# Nanobody design notes: methionine aminopeptidase 2

The target is methionine aminopeptidase 2 from Bacteroidota.

Target sequence: MVDASKNILLSAISRIKGGIRINEIGHYIETEARKKGYLVIKNLGGHGLGKALHEEPFDLLNYKDPNDKRRFRKGTVVAIETFINTHSTLAIEQADGFTLLGNKGGFAVQHEHTLVVTDDKPIILTAVD

Starting nanobody, the first parent: QVQLQESGGGLVQAGGSLRLSCAASGSISRMTLIGWYRQAPGKQRELLASILRDGDTYYADSVKDRFTISRDNAKNTVYLQINSLKPEDTAVYYCNSIRYYGAGGRDNYWGQGTQVTVSS

Modelled complex:
């Protein structure tokens, strides 16, 4: 499960370049998770960074929102985040105001990378070599 | 900024139905999760139903057979159909929109609420 989440994240990132639809990357993430028998958390996702820790583009989701017409733009910085789960598709905040649990339980794994969108391969800022 | 306004509440006899509306100032097609909550006097606010951008839905077990959440993107409105109402359903009903920033942060937007009173 941990390896699946990491591999899906890296494979999704490799498809990102300027002009690619944001919801196509979300569709890819869900499709690859489903092939391995997993679900994605639908109310969580990645986001843009820049002048603020959280800025446009918001809602870089792990599934295809058919109403999302946005595309990745060259030169933007984004966090791409995968939220893989065994049983749940919705994260519900608990009474402590911080903990998120799946609506149907199960096990969850999250991975992310921050990258710069280019005309070709993205520049992964959080990669460790 | 998102502003939410509930309507459609009122007084209804037990067994009756109401359709609650939540009109948004921003496009609901960009809201990741929209939900309906209720709060009776002296009780904690309770999540009833949620709807995602793709139309997928969640219901609390207490209401899943009687309540239906839906959305109309053209009217920028989310609805809660509440059927087979019981006196126990008396509460202020709120709609809520949440924007998530990964797992670490979020913004919550709440409406002012609409009163539902179910008489026996």
């Amino acid at each position: 499960m941990v390896d699946a989440s990491k591999n899906i994240l890296l494979s999704a990132i490799s498809r990102i370049k300027g002009g690619i639809r944001i919801n196509e990357i979300g569709h890819y993430i869900e499709t690859e998770a489903r092939k391995k028998g997993y679900l994605v958390i639908k109310n969580l996702g990645g986001h843009g960074l820049g002048k603020a820790l959280h800025e446009e583009p918001f809602d870089l989701l792990n599934y295809k929102d058919p109403n999302d017409k946005r595309r990745f733009r060259k030169g933007t910085v984004v966090a791409i985040e995968t939220f893989i789960n065994t049983h749940s598709t919705l994260a519900i905040e608990q009474a402590d105001g911080f903990t998120l649990l799946g609506n149907k339980g199960g096990f969850a794994v999250q991975h992310e990378h921050t990258l710069v969108v280019t005309d070709d391969k993205p520049i992964i800022l959080t990669a460790v070599d | 900024q998102v502003q939410l306004q509930e309507s459609g509440g009122g007084l209804v006899q037990a067994g009756g139905s109401l359709r609650l509306s939540c009109a948004a100032s921003g496009s609901i097609s960009r809201m990741t999760l929209i939900g309906w909550y209720r709060q009776a006097p002296g009780k904690q606010r309770e999540l009833l139903a949620s709807i995602l951008r793709d139309g997928d839905t969640y219901y609390a077990d207490s209401v899943k057979d009687r309540f239906t959440i839906s959305r109309d993107n053209a009217k920028n409105t989310v609805y809660l159909q509440i059927n087979s109402l019981k006196p126990e359903d008396t509460a202020v009903y709120y709609c809520n929109s949440i924007r998530y920033y990964g797992a670490g942060g979020r913004d919550n937007y709440w409406g002012q609420g609409t009163q539902v009173t179910v008489s026996s």

Every structure and every binding outcome below is computed from a modelled interface, not measured; residues are numbered sequentially along each chain.

## 1. S to A at position 29

S29 sits in CDR1 of the binder, at the edge of the interface, where it makes only marginal contact with the target's D65. The mutation removes its hydroxyl group and leaves a small methyl side chain.

For complex formation with the target, the predicted consequence is no real difference, so the parent stays as it is. A29 has the same marginal contact with D65. The likely reason is that the hydroxyl was doing little for binding in the first place.

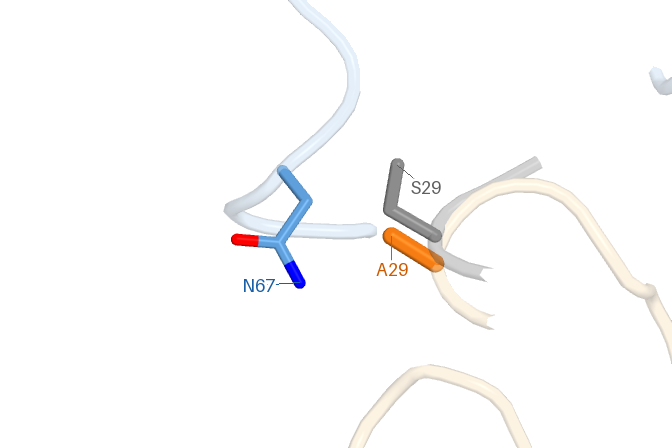
S to A at position 29, with the old side chain in gray, the new one in orange and the target's N67 in blue. Each close-up shows one of several predicted models, with close polar atoms joined by dashes; some don't hold up in repeat predictions, and the text doesn't count them.

## 2. G to S at position 102

G102 lies in CDR3, close to the target's G45, H47, E81 and F83 but with only slight contact to any of them. Serine adds a short side chain that can hydrogen-bond.

As a variant of the parent, this design is predicted to be a stronger binder of the target, and it becomes the new parent. S102 now hydrogen-bonds to the target's E81 and E112 and rests against F83. A small polar group probably suits this spot because it can satisfy acidic neighbours without needing much room.

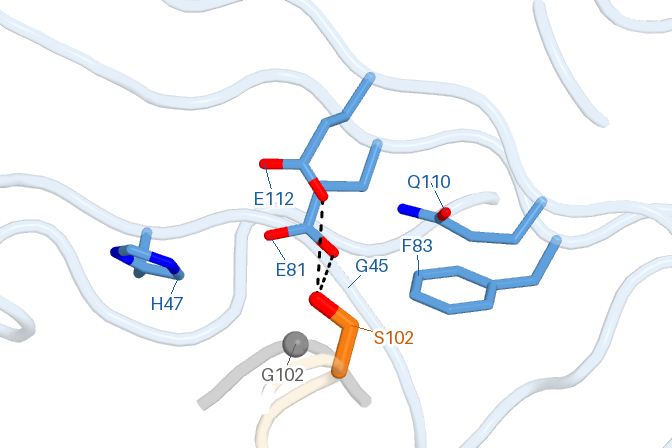
G to S at position 102, with the target's G45, H47, E81, F83, Q110 and E112.

## 3. I to R at position 98

I98, also in CDR3, has only a slight contact with the target's E93. The mutation swaps a nonpolar side chain for a long, positively charged one.

Carrying this mutation, the binder is predicted to be impaired in binding relative to the parent, which is kept. Yet R98 does form a salt bridge with E93, so the contacts don't explain the loss. An added charge pair is no guarantee of a better design.

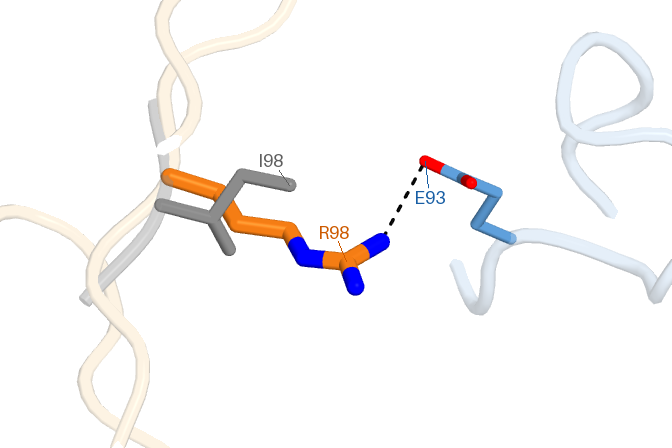
I to R at position 98, with the target's E93.

## 4. M to L at position 31, I to R at 98, Y to R at 100 and Y to R at 101

In the parent, M31 in CDR1 has no lasting contact with the target, and I98 only grazes E93. In CDR3, Y100 hydrogen-bonds to the target's E93 and lies against E93 and L100, while Y101 lies against H47, H54 and F58.

The predicted consequence for complex formation is a clear gain, and all four mutations are carried forward in the new parent. The pose shifts. L31 now nestles among the target's N43, L44, G45, D59 and L61, R98 pairs with E93, and R100 rests on L44 and L100. R101 finds no stable partner. Nearby, R30 gains a backbone hydrogen bond to D59 and contacts with D59 and L61, while T32 loses its contacts with N43 and D59, and R53 its salt bridge with D59.

The new nonpolar contacts of L31 may contribute, but the four changes can't be separated here. I to R at position 98 was predicted to hurt by itself, so the gain depends on at least one of its companions.

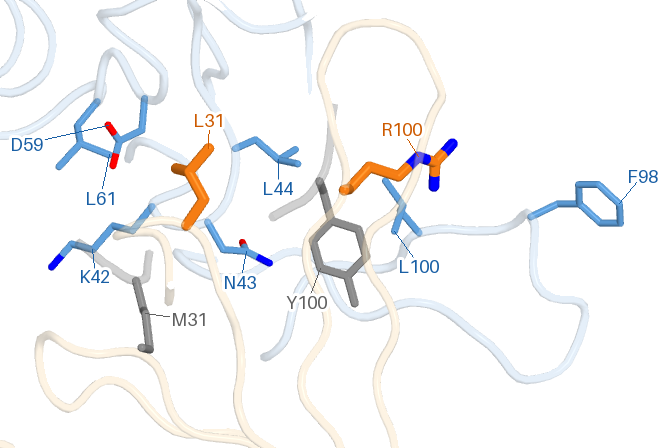
Y to R at position 100 and M to L at position 31, with the target's K42, N43, L44, D59, L61, F98 and L100.

## 5. R to L at position 106

R106, in CDR3, forms a salt bridge with the target's E93, lies against it, and hydrogen-bonds through its side chain to the backbone of G97. Leucine has no charge and no polar group to offer.

As a variant of the parent, this design is predicted to be a far weaker binder of the target, and it is dropped. L106 keeps none of those contacts. The natural inference is that a nonpolar side chain can't replace arginine's charge beside E93.

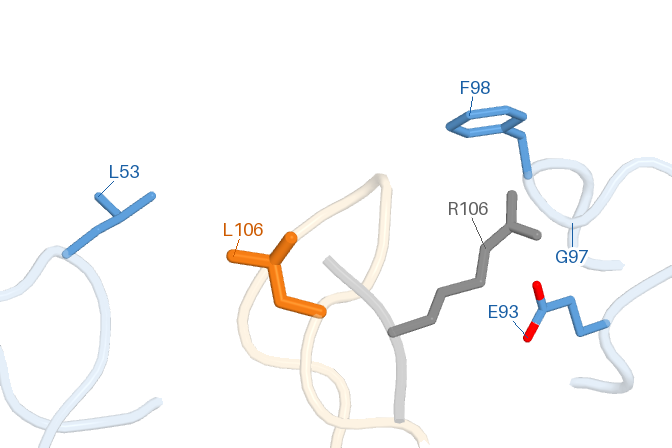
R to L at position 106, with the target's L53, E93, G97 and F98.

## 6. R to Q at position 99

R99, in CDR3, makes only a faint contact with the target's F58. Glutamine stays polar but is shorter and uncharged.

Carrying this mutation, the binder is predicted to be badly impaired in binding relative to the parent, which remains in place. The model doesn't settle on a reliable placement for the variant, so there are no new contacts to read. The faint contact seen before doesn't explain so large a loss.

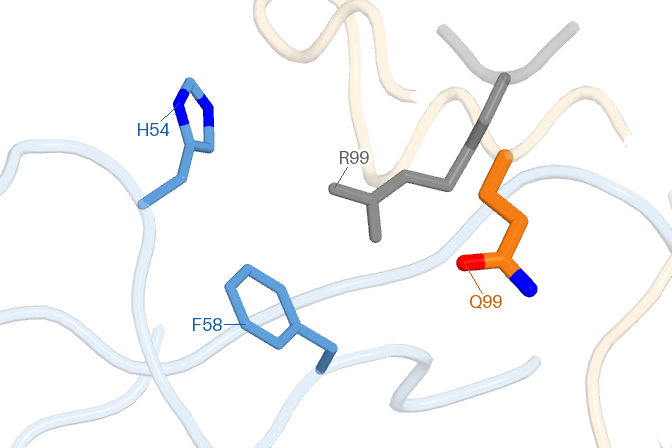
R to Q at position 99, with the target's H54 and F58.

## 7. S to L at position 29, L to Y at 31, L to I at 33 and T to N at 57

Three of these positions are in CDR1. S29 barely meets the target's D59, L31 sits among N43, L44, G45, D59 and L61, and L33 lies against N43 and L90. In CDR2, T57 gives a backbone hydrogen bond to N103.

The predicted consequence for complex formation is a large loss, and the parent stands. No trustworthy pose emerges, so the new contacts are unknown. Changing both leucines may disturb the nonpolar contacts of CDR1, but the trial can't assign blame to any one mutation.

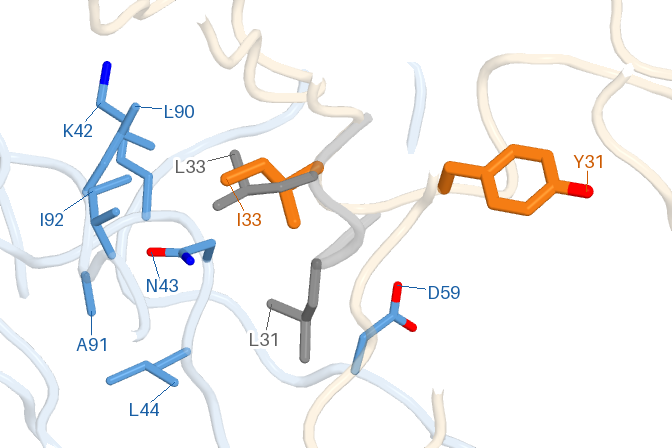
L to Y at position 31 and L to I at position 33, laid onto the earlier design's pose, with the target's K42, N43, L44, D59, L90, A91 and I92.

## 8. L to F at position 33, D to G at 54, Y to F at 58 and S to L at 102

L33 touches the target's N43 and L90. In CDR2, D54 forms a salt bridge with K42, and Y58 lies against I92 and N103. In CDR3, the side chain of S102 hydrogen-bonds to E81 and to the backbone of G45.

As a variant of the parent, this design is predicted to be a far weaker binder of the target, and it is set aside. The pose is different. F33 still meets N43 and L90, and F58 now meets L90 instead of I92 and N103. G54 has only slight contact with D65 and N67, and L102 has no stable contact at all. A plausible reason is lost polar pairing, since glycine and leucine can't replace the salt bridge and hydrogen bonds of D54 and S102.

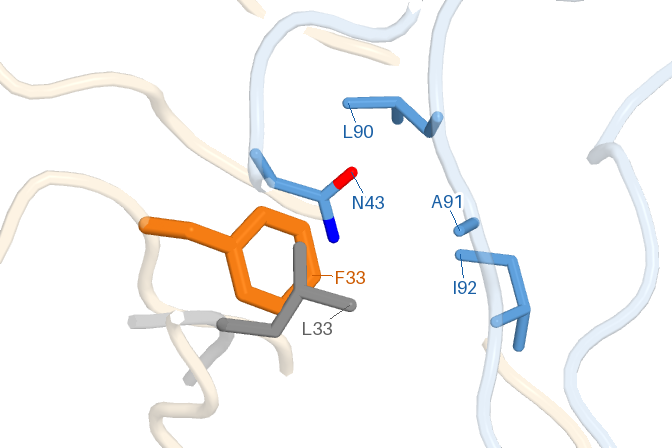
L to F at position 33, with the target's N43, L90, A91 and I92.

## 9. R to W at position 30, L to T at 52, R to Q at 101 and A to Y at 103

R30, in CDR1, forms salt bridges with the target's D59, D65 and D68, though the like-charged R70 is also near. It touches L61 and makes a backbone hydrogen bond to D59. L52, in CDR2, lies against K42, N43 and L90. In CDR3, R101 has no lasting contact, and A103 only grazes H47.

Carrying these mutations, the binder is predicted to be impaired in binding relative to the parent, which is retained. The pose shifts, and W30 has no stable contact. T52 makes only slight ones, Q101 meets H54, and Y103 meets E112. T32 gains contacts with N43 and D59, while L31 loses N43, L44 and G45. One likely factor is that uncharged tryptophan can't pair with the cluster of aspartates.

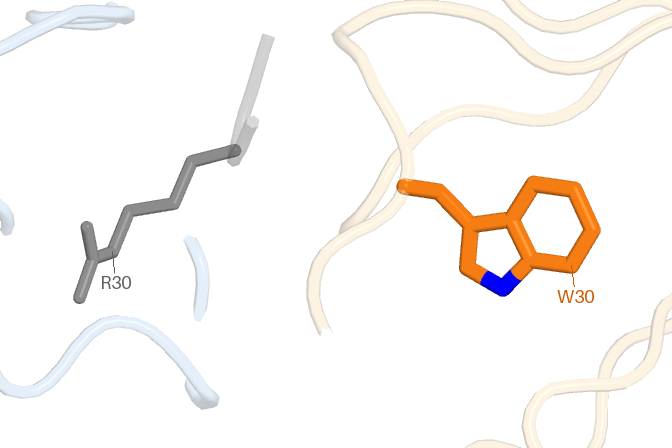
R to W at position 30, with the old binder laid onto the new pose; no target residue is close enough to be drawn.

## 10. L to Y at position 33, T to L at 57, Y to V at 58 and R to N at 106

L33 meets the target's N43 and L90, T57 gives its backbone hydrogen bond to N103, and Y58 lies against I92 and N103. R106 holds E93 by charge and the backbone of G97 by a hydrogen bond.

The predicted consequence for complex formation is a large loss, and the parent is unchanged. Y33 keeps its predecessor's contacts and V58 meets L90, but L57 and N106 hold on to nothing. The pose shifts, and R30 loses its contacts with D59 and L61 while T32, R53 and R99 each pick up an aspartate. Losing the charge opposite E93 is a likely contributor, in line with R to L at position 106 alone.

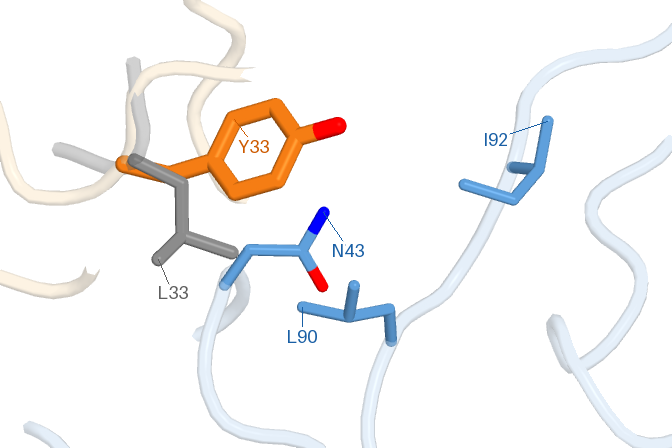
L to Y at position 33, with the old binder laid onto the new pose and the target's N43, L90 and I92.

## 11. L to M at position 31

This trial returns position 31 to the starting residue, now in the parent's changed surroundings. L31 sits among the target's N43, L44, G45, D59 and L61.

As a variant of the parent, this design is predicted to be a far weaker binder of the target, and it is not kept. The model gives no dependable pose. Both side chains are nonpolar, so polarity isn't the issue; methionine's greater flexibility may make it less suited to this site.

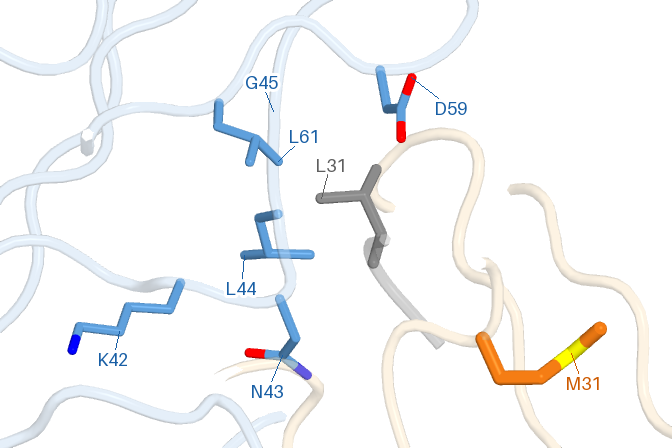
L to M at position 31, laid onto the earlier design's pose, with the target's K42, N43, L44, G45, D59 and L61.

## 12. A to V at position 103

A103, in CDR3, has a slight contact with the target's H47. Valine is somewhat larger and equally nonpolar.

Carrying this mutation, the binder is predicted to be essentially unchanged in binding relative to the parent, which stays. V103 now touches the target's L53, and R30 gains a contact with D65. The extra nonpolar contact is probably too small to matter.

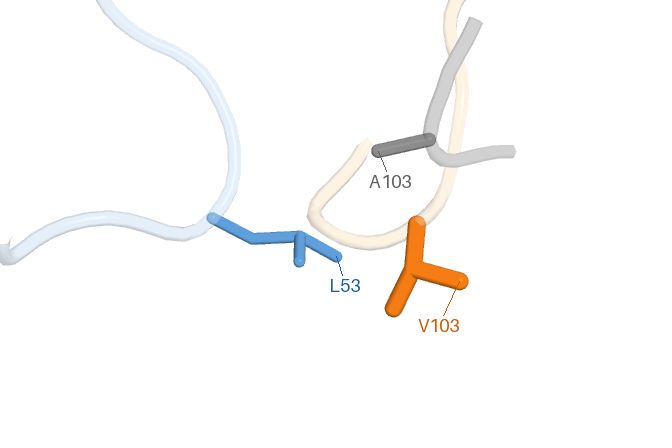
A to V at position 103, with the old binder laid onto the new pose and the target's L53.

## 13. Y to I at position 58

Y58, in CDR2, lies against the target's I92 and N103. Isoleucine stays nonpolar but gives up both the aromatic ring and the hydroxyl.

The predicted consequence for complex formation is a large loss, and the parent remains. No reliable pose is available for I58. Its branched side chain probably can't cover the same mixed surface of I92 and N103.

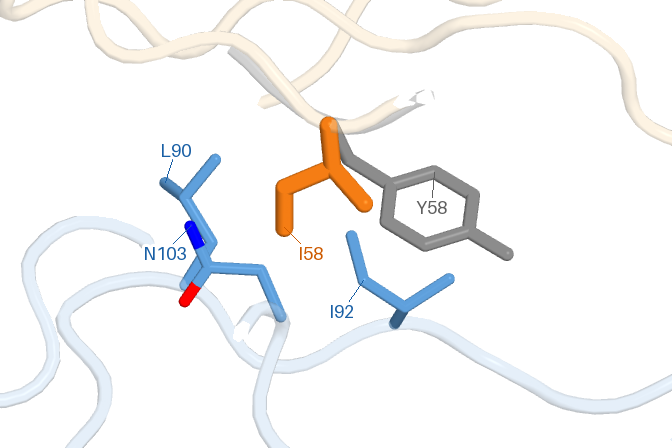
Y to I at position 58, laid onto the earlier design's pose, with the target's L90, I92 and N103.

## 14. L to W at position 52, D to T at 56, Y to K at 58 and S to Y at 102

L52 meets the target's K42, N43 and L90. D56, also in CDR2, forms a salt bridge with K42, hydrogen-bonds to T89 and touches L90. Y58 lies against I92 and N103, and S102 hydrogen-bonds to E81 and the backbone of G45.

As a variant of the parent, this design is predicted to be a far weaker binder of the target, and it goes no further. The pose can't be trusted, so the new contacts stay unknown. Threonine's lack of charge opposite K42 may be part of the problem, but four changes arrive together.

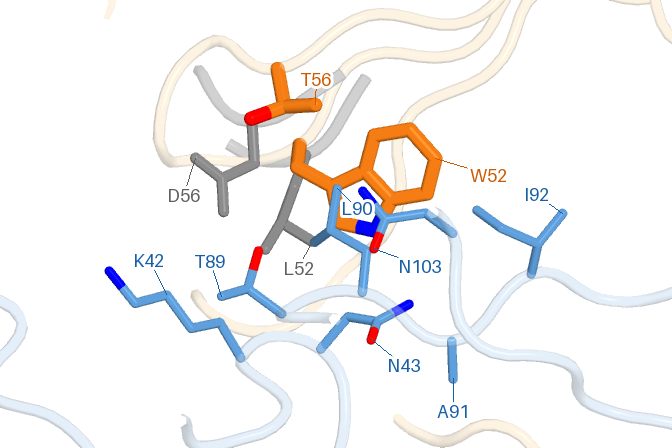
L to W at position 52 and D to T at position 56, with the target's K42, N43, T89, L90, A91, I92 and N103.

## 15. L to N at position 33, L to F at 52, Y to E at 58 and R to E at 100

L33 meets the target's N43 and L90, L52 meets K42, N43 and L90, and Y58 meets I92 and N103. R100 rests on L44 and L100.

Carrying these mutations, the binder is predicted to be impaired in binding relative to the parent, which is kept. N33 has only slight contacts, F52 meets K42, T89 and L90, and E58 hydrogen-bonds to T89 and N103. E100 gains hydrogen bonds to N43 and E93 but brings its negative charge close to E93's. The pose shifts, with R53 regaining its salt bridge with D59 while R30 loses D59 and L61. Repulsion between E100 and E93 is one likely cost.

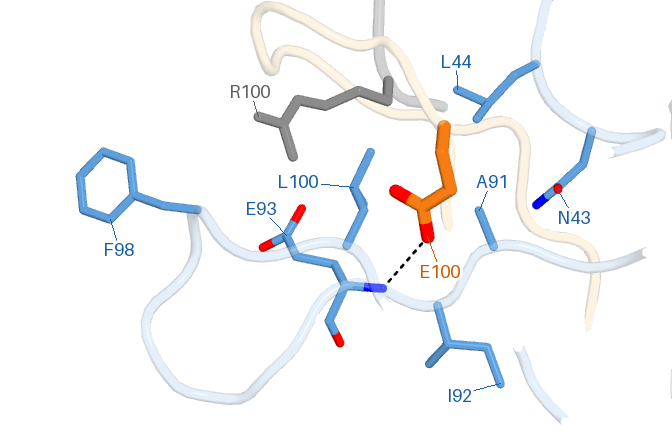
R to E at position 100, with the target's N43, L44, A91, I92, E93, F98 and L100.

## The final design

The best design overall is the parent established in trial 4. It carries G to S at position 102 plus L31, R98, R100 and R101, and is predicted to bind far better than the starting nanobody, with moderate confidence in the modelled interface.

Final sequence: QVQLQESGGGLVQAGGSLRLSCAASGSISRLTLIGWYRQAPGKQRELLASILRDGDTYYADSVKDRFTISRDNAKNTVYLQINSLKPEDTAVYYCNSRRRRSAGGRDNYWGQGTQVTVSS

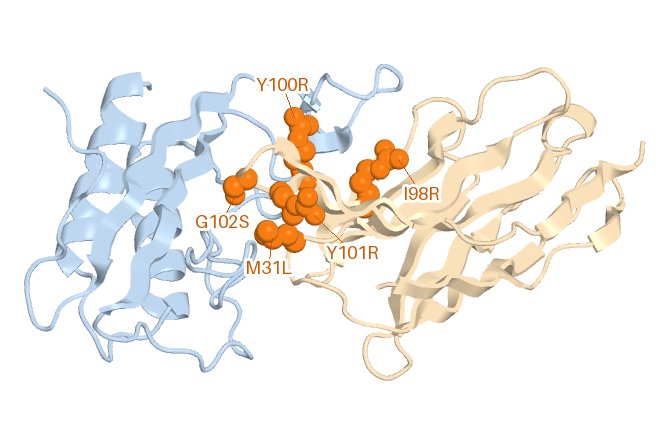
The whole final complex, with the target in pale blue, the binder in pale orange and the side chains that differ from the start as orange spheres.

## What this target wants from a binder

The predictions favor matching charge to the target's charged patches. Arginine at 106 suits E93: leucine fails there alone, and asparagine fails in a combination. Arginine at 30 faces D59, D65 and D68, while aspartates at 54 and 56 face K42; these three were altered only alongside other mutations, so their individual weight is less certain. Arginine at 98 is favored only in company, and glutamate at 100 appears only in a losing combination.

CDR1 and CDR2 supply the nonpolar contacts. Leucine at 31 is clearly preferred over methionine in the final design. Leucines at 33 and 52 look worth keeping, though their replacements were never tried alone. Tyrosine at 58 shouldn't become isoleucine, and no other substitute there belongs to a winning design.

At 102, small, polar serine is favored over glycine; leucine and tyrosine appear only in losing combinations. Arginine at 99 is best left alone, even though its contacts don't show why. Positions 29 and 103 tolerate a small nonpolar side chain but offer little to gain. Above all, avoid removing a charge that already has a partner, and don't assume that a new contact means better binding.